Q: The target is a carrier domain-containing protein from Protofrankia: MSVEATGNTRSVVTPTTICEILVERAGADPDVFLGNEHLSLTELQIDSLAVLELQAVIVERFGVEIPDEAVTMTVSEIAAVVNENL

The starting antibody Fv, numbered sequentially along each chain, is: VH: QVQLVQSGAEVKKPGASVKVSCKASGYTSTNYAIHWVRQAPGQGLEWMGWILMGNGVANYTQMFQGRVTMTRDTSISTAYMEVSRLRSDDTAVYYCARRVNKDSPYPNFEVWGKGTTVTVSS VL: QSALTQPPSASGSPGQSVTISCTGTSSDVRGINHVSWYQQHPGKAPKLMIYEVSKRPSGVPDRFSGSKSGNTASLTVSGLQAEDEADYYCSSSDAFGISVFGGGTKLTVL

A: All structures and binding changes here come from computation, not experiment.

Q: What does heavy A33T/R99K/Y106H do in the first round?

A: Computed binding goes down. In the template, heavy A33 grazes the target's L34, R99 rests against P30 and Y106 against T16. The variant has no reliable pose, and the mutations' separate effects are unknown.

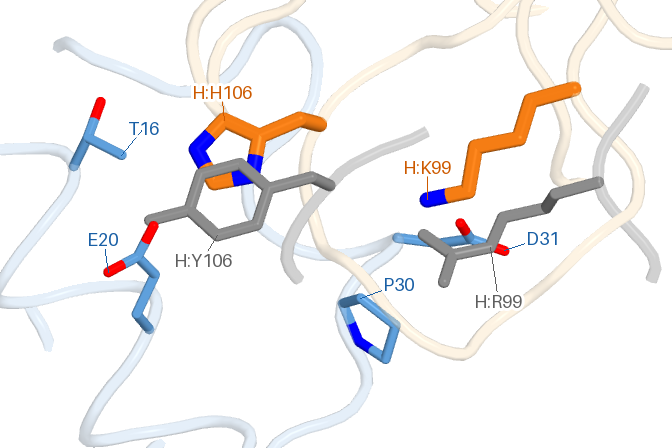
Heavy Y106H and R99K beside target T16, E20, P30 and D31, with old side chains gray, new ones orange and target residues blue. These views use one predicted model apiece and draw its polar contacts as dashes; the text follows the consensus of the predictions, so the two can differ.

Q: And heavy W50M/K102W with light A95N?

A: Predicted affinity decreases sharply. Heavy W50 covers the target's L34 and G35, K102 forms salt bridges with D29 and D31, and light A95 sits against T16 and C19. The variant cannot be placed with confidence. Tryptophan cannot make those salt bridges, but any of these mutations could contribute.

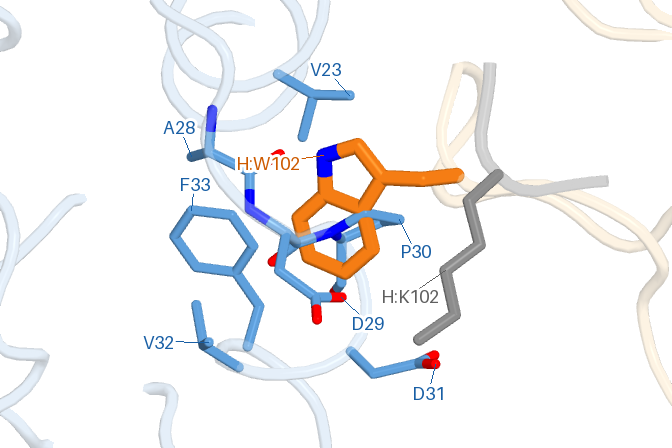
Heavy K102W, overlaid on the template's pose, near target D29, P30 and D31.

Q: What about light D94E alone?

A: Computed binding drops. The aspartate, in CDR-L3, only brushes the target's T16, and the longer glutamate leaves the pose uncertain despite keeping the charge. So faint a contact does not explain the loss.

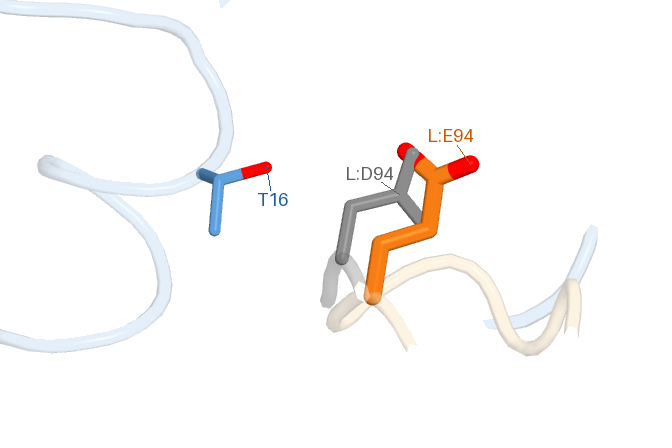
Light D94E beside target T16.

Q: How does heavy L52P with light D94Q/F96T fare?

A: There is a large decrease in predicted affinity, and no dependable pose. Heavy L52 lies against the target's L34, light D94 skims T16, and light F96 nestles among P15, C19, F33, E37 and V75. Threonine is probably too small for that mostly hydrophobic patch, though this round cannot assign blame.

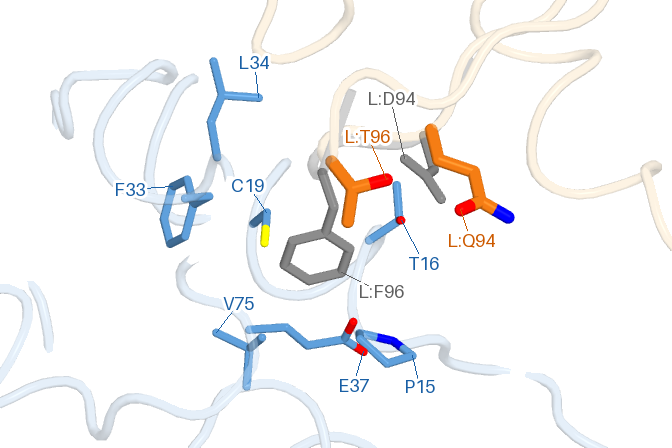
Light F96T and D94Q, overlaid on the template's pose, near target P15, T16, C19 and F33.

Q: What happens with heavy L52K?

A: Computed binding goes up, and this becomes the template. Like leucine, the lysine in CDR-H2 lies against the target's L34, but it also hydrogen-bonds to the backbone of D31 and L34. Its carbon chain apparently preserves the packing while its amine reaches backbone oxygens.

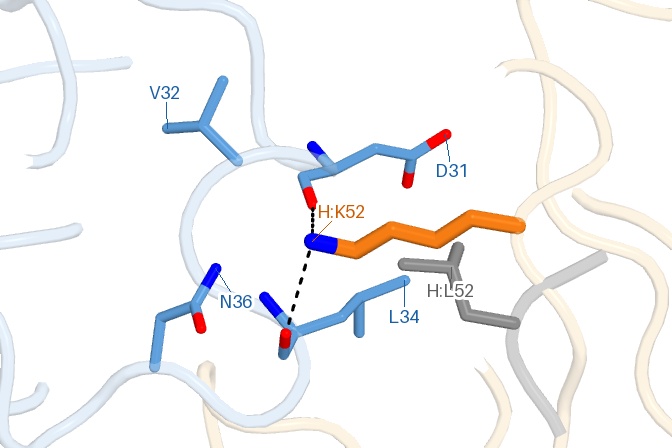
Heavy L52K beside target D31 and L34.

Q: Next is heavy D103W with light S26N/D28A.

A: Predicted affinity decreases greatly. Heavy D103 just reaches the target's V23 and E24, while neither light residue has a lasting contact in the template. With no trustworthy pose for the variant, the contacts leave the cause open.

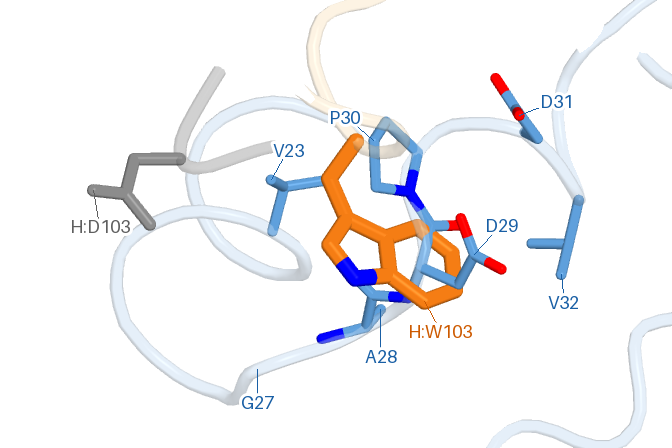
Heavy D103W, overlaid on the template's pose, near target V23, D29 and P30.

Q: And heavy A33N/D103Y with light S26K?

A: Computed binding falls steeply, with the pose unresolved. In the template, heavy A33 grazes the target's D31 and L34, D103 grazes V23 and E24, and light S26 holds no contact. Every replacement is larger, so crowding is possible but unproven.

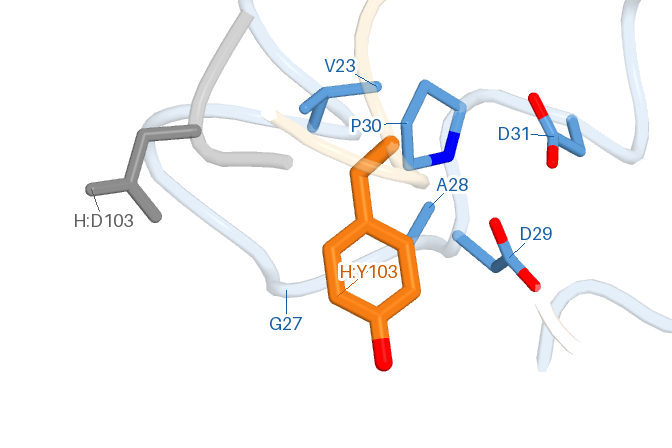
Heavy D103Y, overlaid on the template's pose, near target V23, D29 and P30.

Q: What does light F96L do?

A: It brings a large decrease in predicted affinity. Besides covering the target's P15, C19, F33, E37 and V75, the template's F96 makes a backbone-to-backbone hydrogen bond with G35. Leucine yields no convincing pose. Hydrophobicity alone seems insufficient, and the ring's broad, flat shape probably matters.

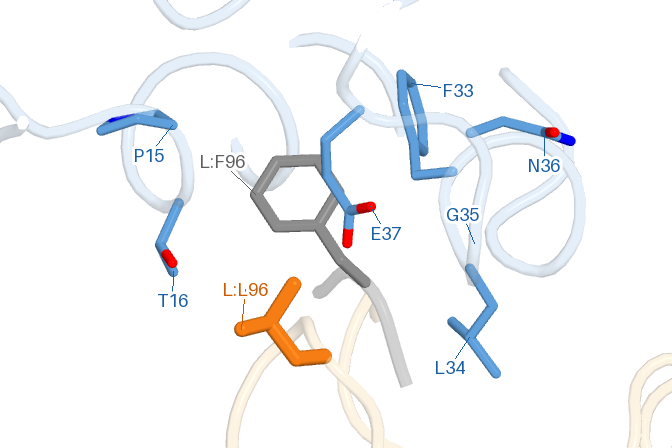
Light F96L near target P15, F33, G35 and E37.

Q: What about heavy D103T?

A: Predicted affinity increases, making this the template. Threonine meets the target's V23 and E24 as faintly as aspartate does, and heavy N31 gains a hydrogen bond to D29. Shedding a negative charge near an acidic surface may help. The tryptophan and tyrosine variants shed it too, but are bulky and carry other mutations.

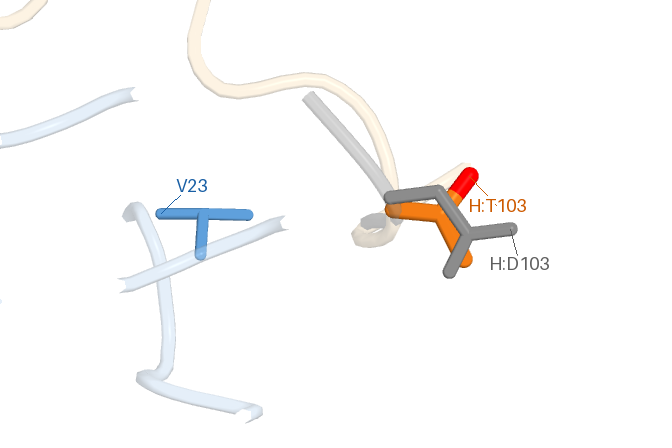
Heavy D103T beside target V23.

Q: How does heavy T103I/P105E/Y106P turn out?

A: Computed binding goes far down, leaving no reliable pose. In the template's CDR-H3, T103 skims the target's V23 and E24, P105 rests on E20, V23 and E24, and Y106 lies against T16 and hydrogen-bonds to E20. A glutamate among glutamates could be repelled, and proline lacks tyrosine's hydroxyl, but neither effect is isolated.

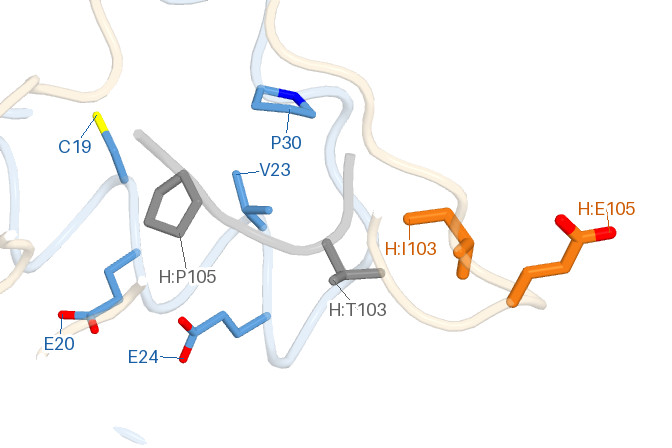
Heavy P105E and T103I, overlaid on the template's pose, near target E20, V23 and E24.

Q: And light G97V?

A: Predicted affinity decreases substantially. Glycine's faint contact with the target's L34 disappears, valine makes no stable replacement, and light A95 loses its packing against T16. CDR-L3 may need a backbone shape that glycine adopts easily and branched valine resists.

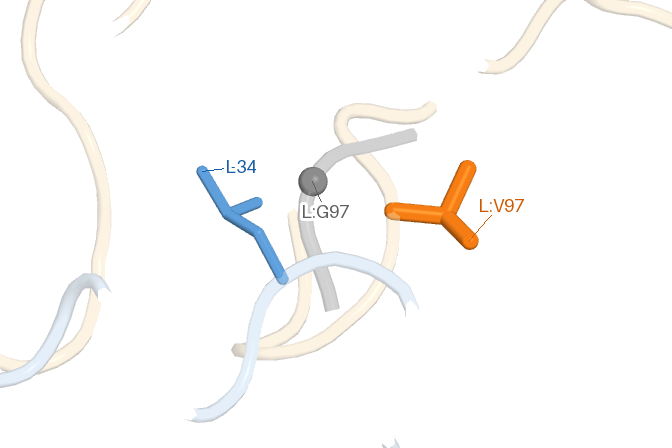
Light G97V beside target L34.

Q: What about its neighbour, light I98N?

A: Computed binding is essentially unchanged, so the template stays. Neither side chain keeps contact with the target, which may explain the tolerance. Heavy K102 gains packing against the target's D29, without evident benefit.

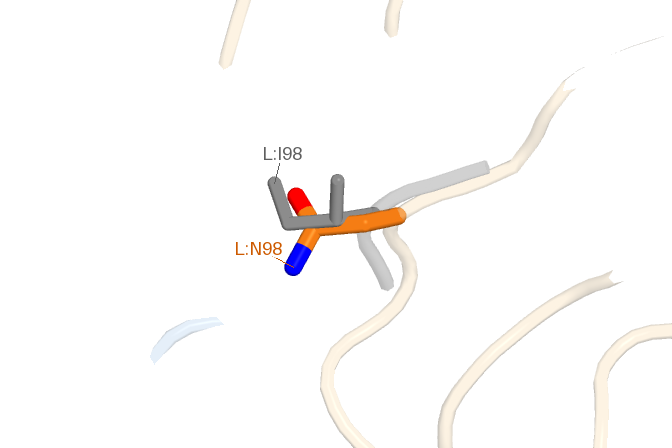
Light I98N, with no target residue close enough to draw.

Q: What comes of heavy P105V/P107F with light G31R?

A: Computed binding goes up, and the set joins the template. Heavy V105 keeps proline's contacts with the target's E20 and V23 but trades E24 for C19. Heavy F107 reaches L34, where proline has no steady contact, and heavy R99 gains a salt bridge with D31. Light position 31 has no persistent contact before or after. Added hydrophobic packing is a plausible reason, but the credit cannot be divided.

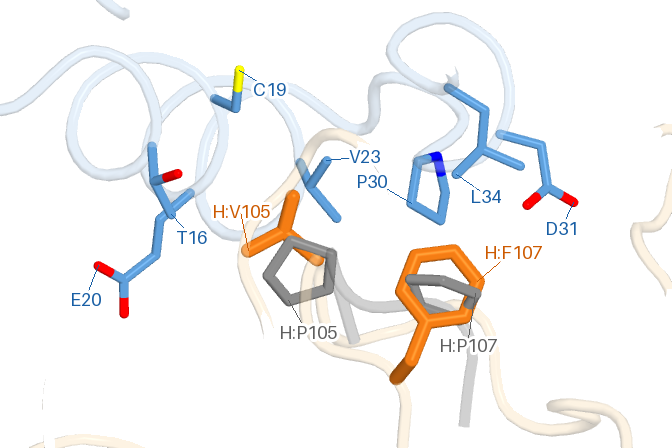
Heavy P105V and P107F near target C19, E20, V23 and L34.

Q: And heavy S29F/A33G with light R30G?

A: Predicted affinity increases, giving a new template. None of the new residues holds a target contact, and of the old ones only heavy A33 grazes L34. Elsewhere, light D28 now lies against the target's T14 and P15 and hydrogen-bonds to T14. Heavy N31 loses its hydrogen bond to D29, W50 its contact with G35, and R99 its contact with P30. The gain seems indirect, perhaps from CDR-L1 settling closer to the target.

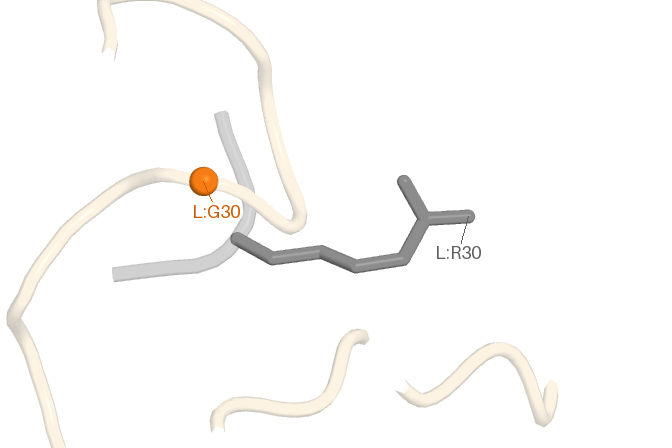
Light R30G, with no target residue close enough to draw.

Q: What does light F96K do?

A: Computed binding drops heavily, and the pose becomes uncertain. Phenylalanine supplies the packing around the target's P15, C19, F33, E37 and V75, plus the backbone bond to G35. Even with E37 nearby, charged, flexible lysine seems a poor substitute, consistent with a need for the ring.

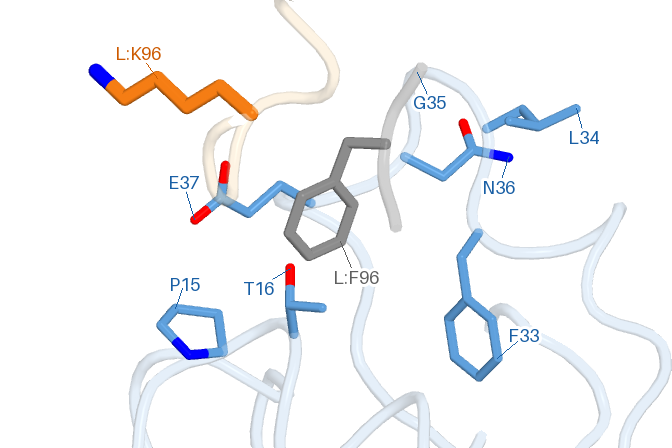
Light F96K, overlaid on the template's pose, near target P15, F33, G35 and E37.

Q: Which design is best overall?

A: The last template, with heavy S29F/A33G/L52K/D103T/P105V/P107F and light R30G/G31R. Its predicted affinity is far above the start's, and its interface is modelled with confidence. Its sequence is: VH: QVQLVQSGAEVKKPGASVKVSCKASGYTFTNYGIHWVRQAPGQGLEWMGWIKMGNGVANYTQMFQGRVTMTRDTSISTAYMEVSRLRSDDTAVYYCARRVNKTSVYFNFEVWGKGTTVTVSS VL: QSALTQPPSASGSPGQSVTISCTGTSSDVGRINHVSWYQQHPGKAPKLMIYEVSKRPSGVPDRFSGSKSGNTASLTVSGLQAEDEADYYCSSSDAFGISVFGGGTKLTVL

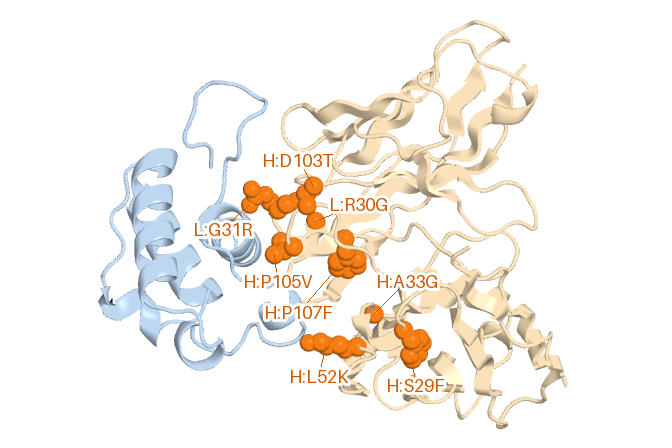
The final complex, with the target pale blue, the binder pale orange and side chains that differ from the start as orange spheres.

Q: What does this target want from a binder?

A: The predictions favor an aromatic ring at light 96, against the target's P15, C19, F33 and V75, flanked by small light A95 on T16 and C19 and glycine at light 97. Along the target's helix, they favor compact, nonpolar heavy V105 against C19, E20 and V23, and heavy Y106, which covers T16 and hydrogen-bonds to E20.

In the final model, heavy W50 and R99 lie against the target's L34. CDR-L1 supplies polar partners: light D28 hydrogen-bonds to T14 and T16, though it sits near like-charged E37, and light R31 bonds to V12's backbone. Heavy K52 and small, neutral T103 each raise computed binding when introduced, although neither is among the final model's main contacts.

The predictions argue against replacing light F96 with leucine or lysine, putting valine at light 97, or lengthening light D94. Bulk at heavy 103 and acid at heavy 105 are also suspect, though they appear only alongside other mutations.